Q: How does a nanobody grip a site where aspartates, which are costly to strip of water, lie among aromatic and aliphatic side chains? The target is a DUF4440 domain-containing protein from Actinomycetes.

Target sequence: MTGKDAMDLVDAERHLHAAQRCGDLDALDALLHPRVVGAGPDGALFTKADDLDTYRSGSLRILRLEEEAVTVRDEGKTGVTDLIATVEAIHDGTETVARLRYTRLWVHQDSRWRVIAATYAPR

Starting nanobody: EVQLVESGGGLVQAGESLRLSCAASGSISNANSVGWYRQPPGKQREGVAAITRYFGPIYAESVKGRFAISKANAKNTVYLQMNSLRPEDTAVYYCKVRLRGQDYWGQGTQVTVSS

Structure prediction before any mutation:
């Protein structure tokens, strides 16, 4: 097995979703750039530490995450994923279903993809 | 440390509306979540509505379509618009903010809905 592209961007997106579903902090830490910036539904910015704390605290448990539309643009050293997903989750004991649009900017470093920017919006 | 102060509670008749406000002493723009909880007489505290970092507003089934939560980051304030109130909505309403992994709660404001 040779070459440096062992995982393409589609697989990175799927791995991220699996890590989010399982609350896998080690996987999330590996998939998020140290300086990642996220913007939530109200436009407020959050950091990697903010994102990891949501899963570490157990306040958010994702029960199901289903992708509906996925657009991937792989530019080699950078990439964009844009998707619509339905998320079933428990937040502080309350079950909810949300339909969200995710747009992520990825960078390819050290033979792996990491998210460097992300937005989340309701649909 | 963040202090939260609720206001806007009171006595209203069924079918009327109230708007609750929760003023925070500091920035809530980076909050993991903001939300409203309520404790009906003789019952445990239950979630009413929340905005999390990833999701837009989420609601308990009993209030969907009647209540609307919003967050004004510039004012460090969370709102709950409560329309078509029912006697079953009678409760002490609490604002909650989770920020940097810690929960902050307000003291609560009483909402009483008479028939």
């Amino acid at each position: 097995m040779t070459g440096k592209d062992a995982m393409d961007l589609v697989d990175a997106e799927r791995h991220l979703h699996a890590a989010q579903r399982c609350g896998d902090l080690d996987a999330l830490d590996a998939l998020l750039h140290p300086r990642v910036v996220g913007a939530g539904p109200d436009g407020a910015l959050f950091t990697k530490a903010d994102d990891l704390d949501t899963y570490r605290s157990g306040s958010l448990r994702i029960l199901r995450l289903e992708e509906e539309a996925v657009t991937v643009r792989d530019e080699g050293k950078t990439g964009v994923t844009d998707l619509i997903a339905t998320v079933e989750a428990i937040h502080d004991g309350t079950e909810t279903v949300a339909r969200l649009r995710y747009t992520r900017l990825w960078v390819h470093q050290d033979s792996r993809w990491r998210v460097i920017a992300a937005t989340y919006a309701p649909r | 440390e963040v202090q939260l102060v609720e206001s806007g509670g009171g006595l209203v008749q069924a079918g009327e509306s109230l708007r609750l406000s929760c003023a925070a002493s500091g920035s809530i723009s980076n909050a993991n979540s903001v939300g409203w909880y309520r404790q009906p007489p003789g019952k445990q505290r239950e979630g009413v509505a929340a905005i999390t970092r990833y999701f837009g507003p989420i609601y308990a089934e009993s209030v969907k379509g009647r209540f609307a939560i919003s967050k004004a980051n510039a004012k460090n304030t969370v709102y709950l618009q409560m329309n078509s109130l029912r006697p079953e909505d009678t409760a002490v309403y609490y604002c909650k903010v989770r920020l940097r992994g810690q929960d902050y709660w307000g003291q609560g404001t009483q909402v009483t809905v008479s028939s």

A: It needs polar partners for the charges it covers and a close fit to the nonpolar surface. The structures and binding effects here all come from computation, with nothing measured. Numbering runs sequentially along each chain, without an antibody scheme.

Q: Each candidate modifies the best design so far, the parent sequence. In CDR2, binder Y54 lies against target F46, Y55, L60 and Y120 and hydrogen-bonds to D51, while binder G56 grazes target P41. What does Y54R+G56K do?

A: Predicted binding is greatly reduced, and no reliable pose emerges. Arginine might pair with target D51, but probably replaces a ring poorly among these aromatic neighbours. Lysine also removes glycine's backbone freedom.

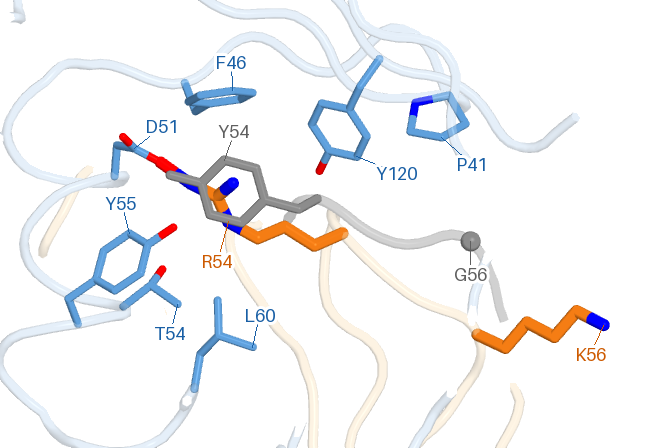
Y54R+G56K near target P41, F46, D51 and Y120, with old side chains gray, new ones orange and target residues blue. Each close-up shows one of several predicted models, with close polar atoms joined by dashes; some don't hold up in repeat predictions, and the text doesn't count them.

Q: And Y54F+F55Y+I58F, all in CDR2? Binder F55 rests on target L60, V87, A89, A98 and L100, and binder I58 on target T96.

A: Predicted affinity falls, leaving the binding geometry uncertain. Binder position 54 loses its hydrogen-bonding hydroxyl, while 55 gains one facing a nonpolar patch. Either could be costly, as could the bulk at 58.

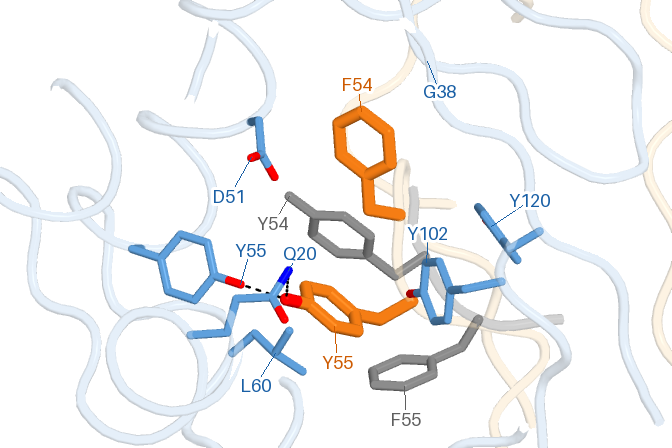
F55Y and Y54F with target D51, Y55, L60 and Y120.

Q: What about A50G+Y54T+F55Y? It changes the same two rings, plus binder A50 in CDR2, which brushes target H91.

A: This is predicted to be deleterious, with no dependable placement. Threonine is likely too short to replace tyrosine, though the other substitutions may contribute.

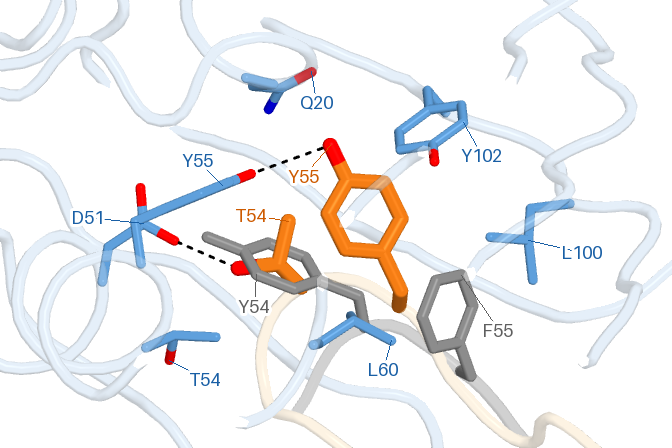
F55Y and Y54T with target D51, Y55, L60 and L100.

Q: In CDR3, binder R100 only skims target D53. How does R100H fare?

A: Predicted binding is essentially unchanged, and the parent stays. Histidine lightly touches target D50 and D53, suggesting that arginine's charge contributes little here.

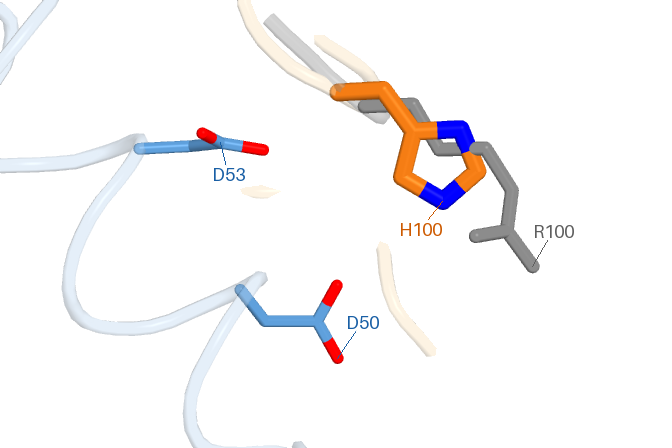
R100H beside target D50 and D53.

Q: Consider T52R+R53I+Y54F in CDR2. Binder T52 contacts target H91, while binder R53 lies along target F46 and D50, hydrogen-bonding to the D50 backbone and T54.

A: Predicted affinity drops, and the model cannot settle on a pose. Isoleucine and phenylalanine lack the side-chain hydrogen-bonding groups they replace, a plausible cost beside aspartates.

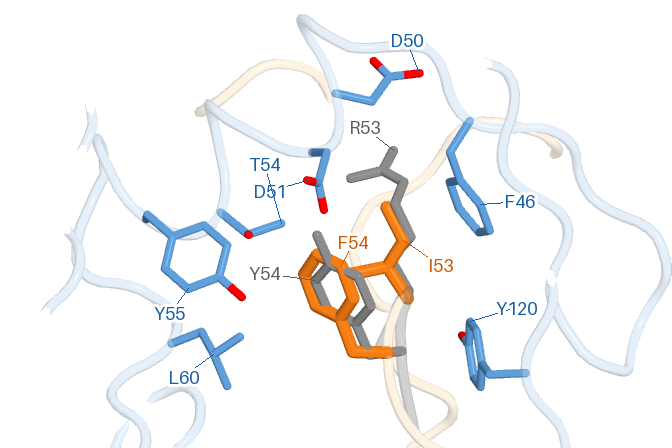
Y54F and R53I with target F46, D50, D51 and T54.

Q: In CDR1, binder S29 grazes target A44, and binder S33 target H91. What comes of S29L+S33R?

A: Predicted binding is reduced, without a trustworthy complex. Larger side chains may crowd the interface or disturb the loop, but the slight original contacts do not explain the result.

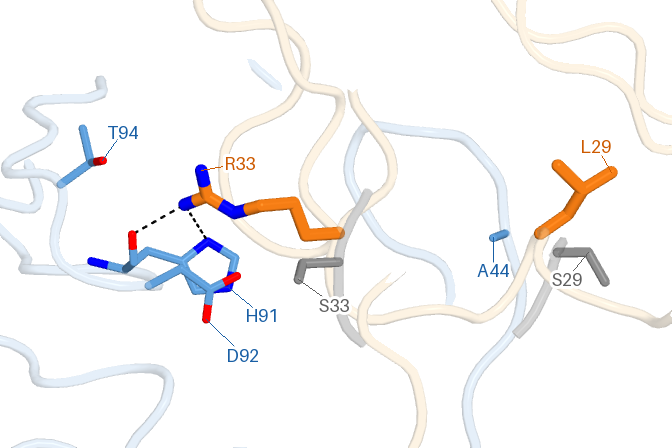
S33R and S29L with target A44, H91 and D92.

Q: And S33D+R100N, at the binder positions that brush target H91 and D53?

A: The pair is predicted to be deleterious, and its placement is unclear. Adding an acid and removing a base may suit this aspartate-rich site poorly.

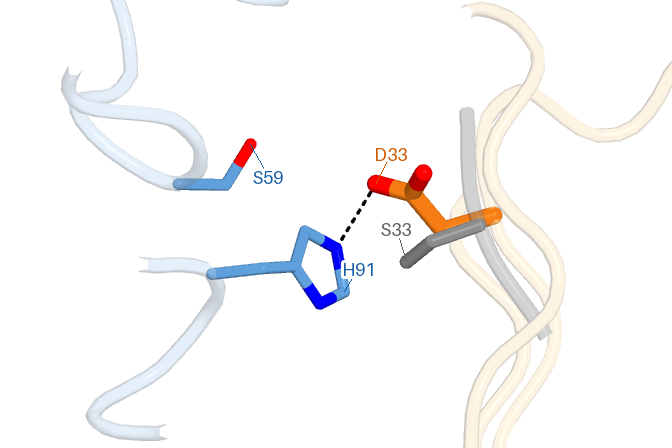
S33D near target S59 and H91.

Q: What about Y54F+Y59M? Binder Y54 bonds to target D51, while binder Y59, in CDR2, only just reaches target T94.

A: Predicted affinity falls, with no convincing pose. Since binder Y59 contributes so little contact, suspicion rests on the missing hydroxyl at 54, although methionine could affect the nanobody itself.

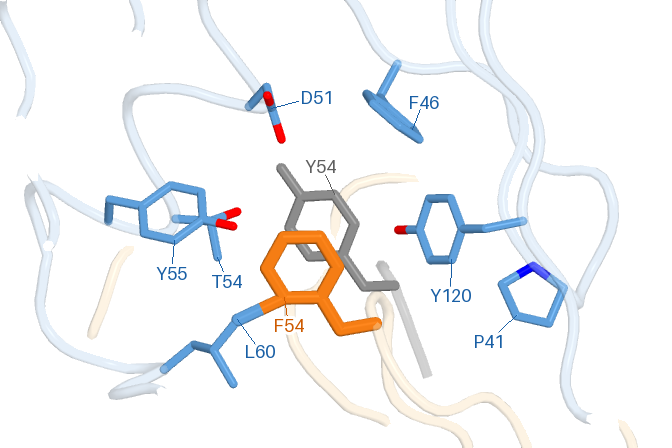
Y54F with target F46, D51, Y55 and Y120.

Q: Take T52Y+F55I+K96R. Binder T52 meets target H91, binder F55 covers the nonpolar patch, and binder K96, in CDR3, forms a salt bridge with target D92.

A: Predicted binding is improved, making this the parent sequence. Binder Y52 still meets target H91, and binder I55 contacts target H91, A98 and L100. Binder R96 rests against target D92, which gains a salt bridge from binder R98. Isoleucine may preserve enough nonpolar contact while the arginines accommodate the acid, but their shares cannot be separated.

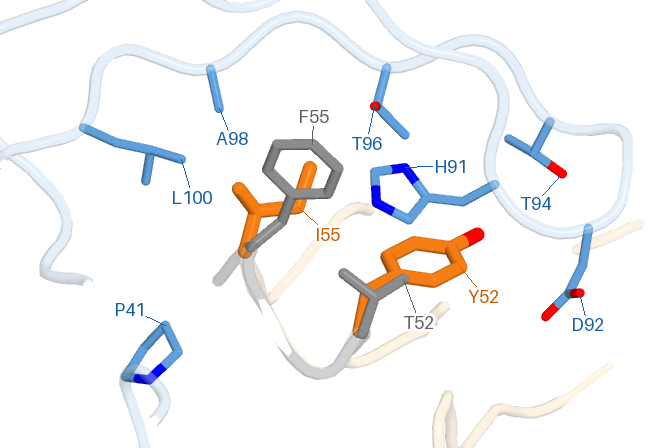
F55I and T52Y with target H91, A98 and L100.

Q: In this parent, binder N32 in CDR1 hydrogen-bonds to target T54 and contacts S59, while binder Y52 leans on target H91. What does N32A+Y52V do?

A: Predicted affinity rises sharply, and both substitutions carry forward. The pose shifts: binder V52 reaches target L60 as well as H91, and binder A32 grazes target D53 and T54. Binder Y37 gains a hydrogen bond to target D92 as binder S33 loses one. Binder R53 gains contact with target T54 and Y120, while binder Y54 leaves target T54 and L60. Smaller side chains may let the loops seat better.

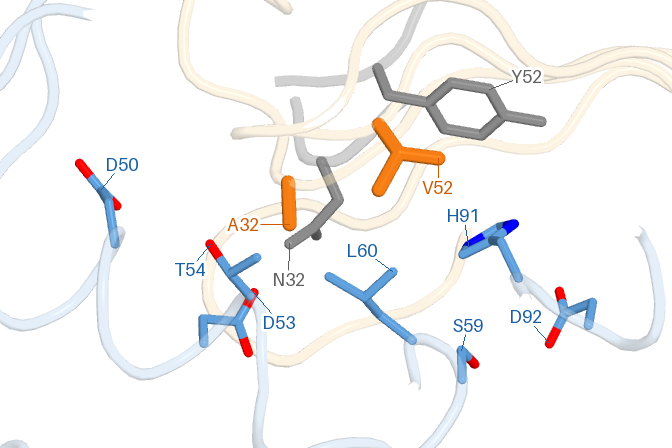
Y52V and N32A with target T54, S59, L60 and H91.

Q: What about V52L+Y54F+Y59L? Binder V52 contacts target L60 and H91, and binder Y59 skims target T94 and E95. Binder Y54 bonds to target D51 and, through backbone hydrogen bonds, to Y102 and Y120.

A: Predicted binding is greatly reduced, and the pose becomes unreliable. The hydroxyl at 54 is missing again, and leucine at 52 may fit the shifted interface poorly.

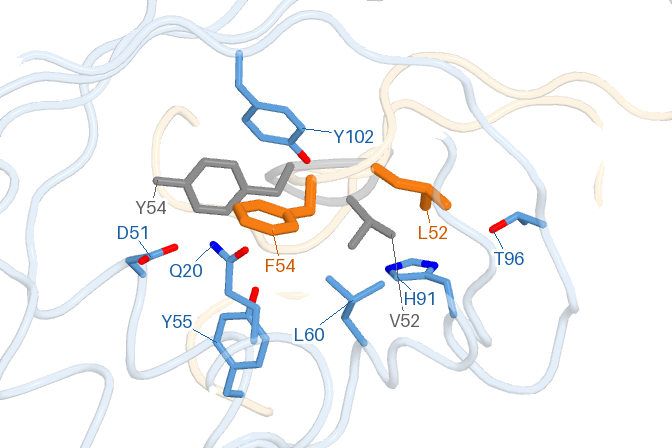
Y54F and V52L with target D51, L60, H91 and Y102.

Q: Binder R98 in CDR3 now forms a salt bridge with target D53 and touches S57. How does R98Y fare?

A: It is predicted to be beneficial and joins the parent sequence. Tyrosine lies against target D53 and S57, binder R96 gains a hydrogen bond to target S59, and binder R100 gains a backbone hydrogen bond to target D53. Exposed salt bridges often yield little because water competes, so a ring that helps position the loop may be worth more.

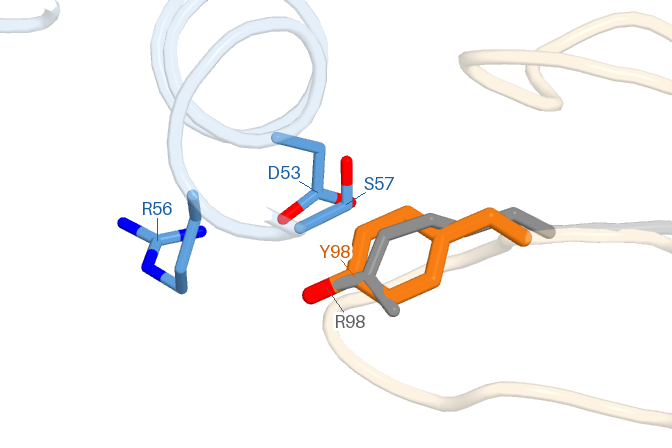
R98Y with target D53, R56 and S57.

Q: And P57T+R100N? Binder P57 in CDR2 brushes target T96, and binder R100 has that backbone bond.

A: The pair is predicted to be about neutral and is not retained. Both contacts persist, probably because neither depends much on the side chain. This also hints that S33D was the costlier part of S33D+R100N, although the parent differs.

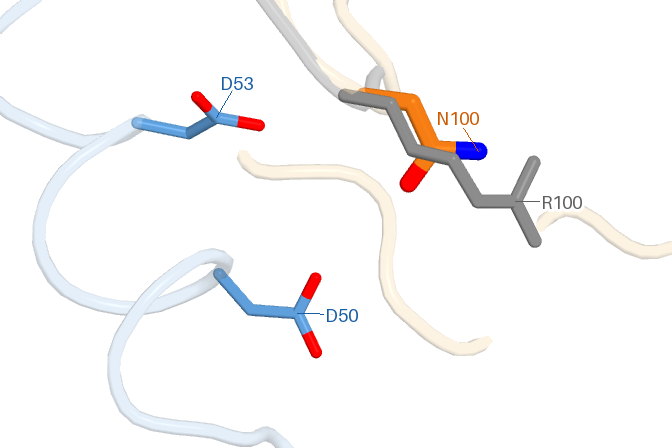
R100N beside target D50 and D53.

Q: What happens with S33G+Y54V? Binder S33 grazes target H91, and binder Y54 sits against target F46, D51, Y102 and Y120.

A: Predicted affinity falls steeply. Glycine makes no lasting contact, and valine merely skims target L100, Y102 and Y120, losing tyrosine's hydrogen bonds. Binder I55 gains target V87, but binder N30 loses its bond to target D50 and binder R53 its packing against target T54. Valine probably leaves the ring's space underfilled.

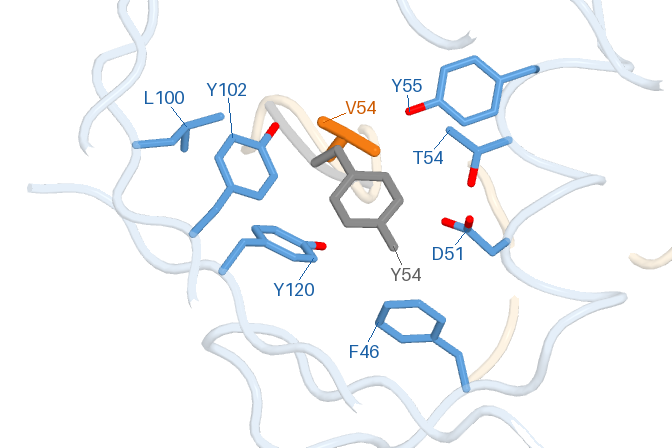
Y54V with target F46, D51, Y102 and Y120.

Q: And N30A+Y54I? Binder N30 in CDR1 contacts and hydrogen-bonds to target D50, while binder Y54 bonds to neighbouring D51.

A: Predicted binding is reduced. Alanine hardly reaches target D50. Isoleucine touches target Y55 and keeps the backbone bonds, but loses F46 and D51. Binder I55 gains target V87, while binder Y37, R53 and R96 lose contacts. Removing hydrogen bonds to both aspartates is a likely cost.

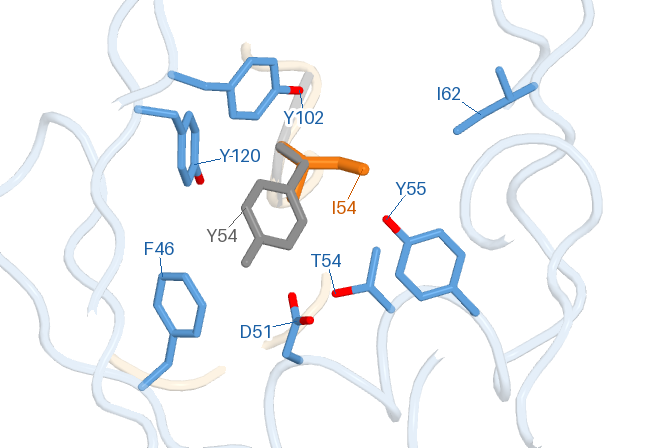
Y54I with target F46, D51, Y55 and Y120.

Q: What about I55S+I58L+Y59G? Binder I55 contacts target L60, binder I58 rests on target T94 and T96, and binder Y59 brushes target T94 and E95.

A: This is predicted to be strongly deleterious. Serine only grazes target T96 and A98, leucine contacts target H91 and T96, and glycine skims target T94. Binder Y54 gains target T54 but loses its backbone bond to target Y102, and binder R96 loses its bond to target S59. Lost nonpolar cover at 55 and a looser backbone at 59 could both contribute.

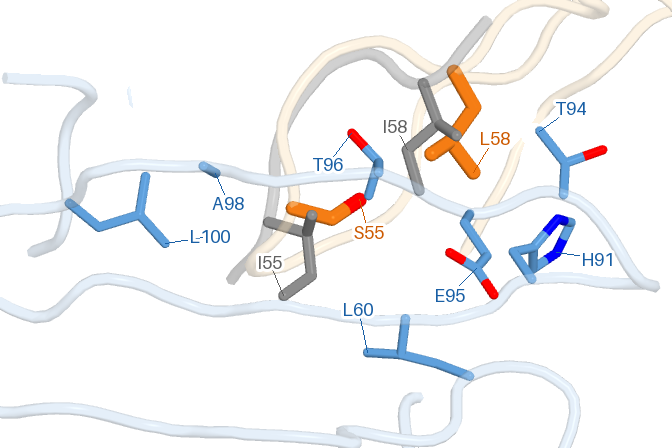
I55S and I58L with target L60, H91, T94 and T96.

Q: Which design comes out best overall?

A: The one carrying N32A+T52V+F55I+K96R+R98Y. Its modelled interface is confident, and predicted binding is greatly improved over the start.

Final sequence: EVQLVESGGGLVQAGESLRLSCAASGSISNAASVGWYRQPPGKQREGVAAIVRYIGPIYAESVKGRFAISKANAKNTVYLQMNSLRPEDTAVYYCRVYLRGQDYWGQGTQVTVSS

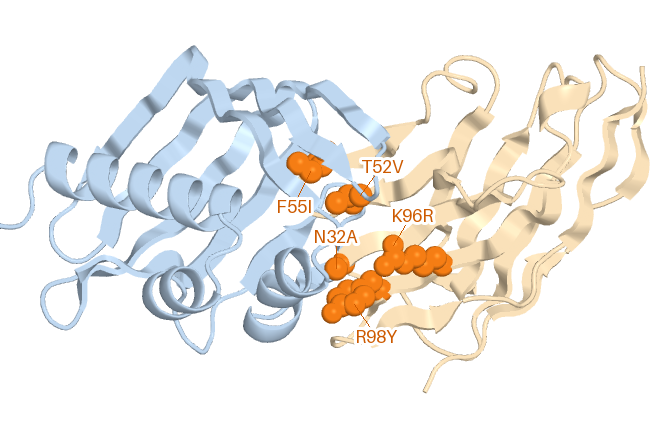
The whole final complex, with the target pale blue, the binder pale orange and side chains that differ from the start as orange spheres.

Q: What does this target want from a binder?

A: The predictions favor tyrosine at binder 54, with its ring among target F46, Y102 and Y120 and a hydrogen bond to D51. Every candidate replacing it fares worse, though none changes it alone. Beside it, they favor arginine at 53 and asparagine at 30 facing target D50, branched nonpolar residues at 52 and 55 against target L60 and at 58 against T94 and T96, and a small residue at 32.

In CDR3, they favor tyrosine at 98 over target D53 and S57, the only gain traced to a single substitution, and a base at 96 for target D92. The framework helps too, with binder Y37 bonding to target D92, and binder K71 and N73 to target D42. Binder position 100 tolerates change.

The predictions argue against polar residues at binder 55, charge at 33 and removing the aspartates' hydrogen-bond partners, though these warnings all come from combined substitutions.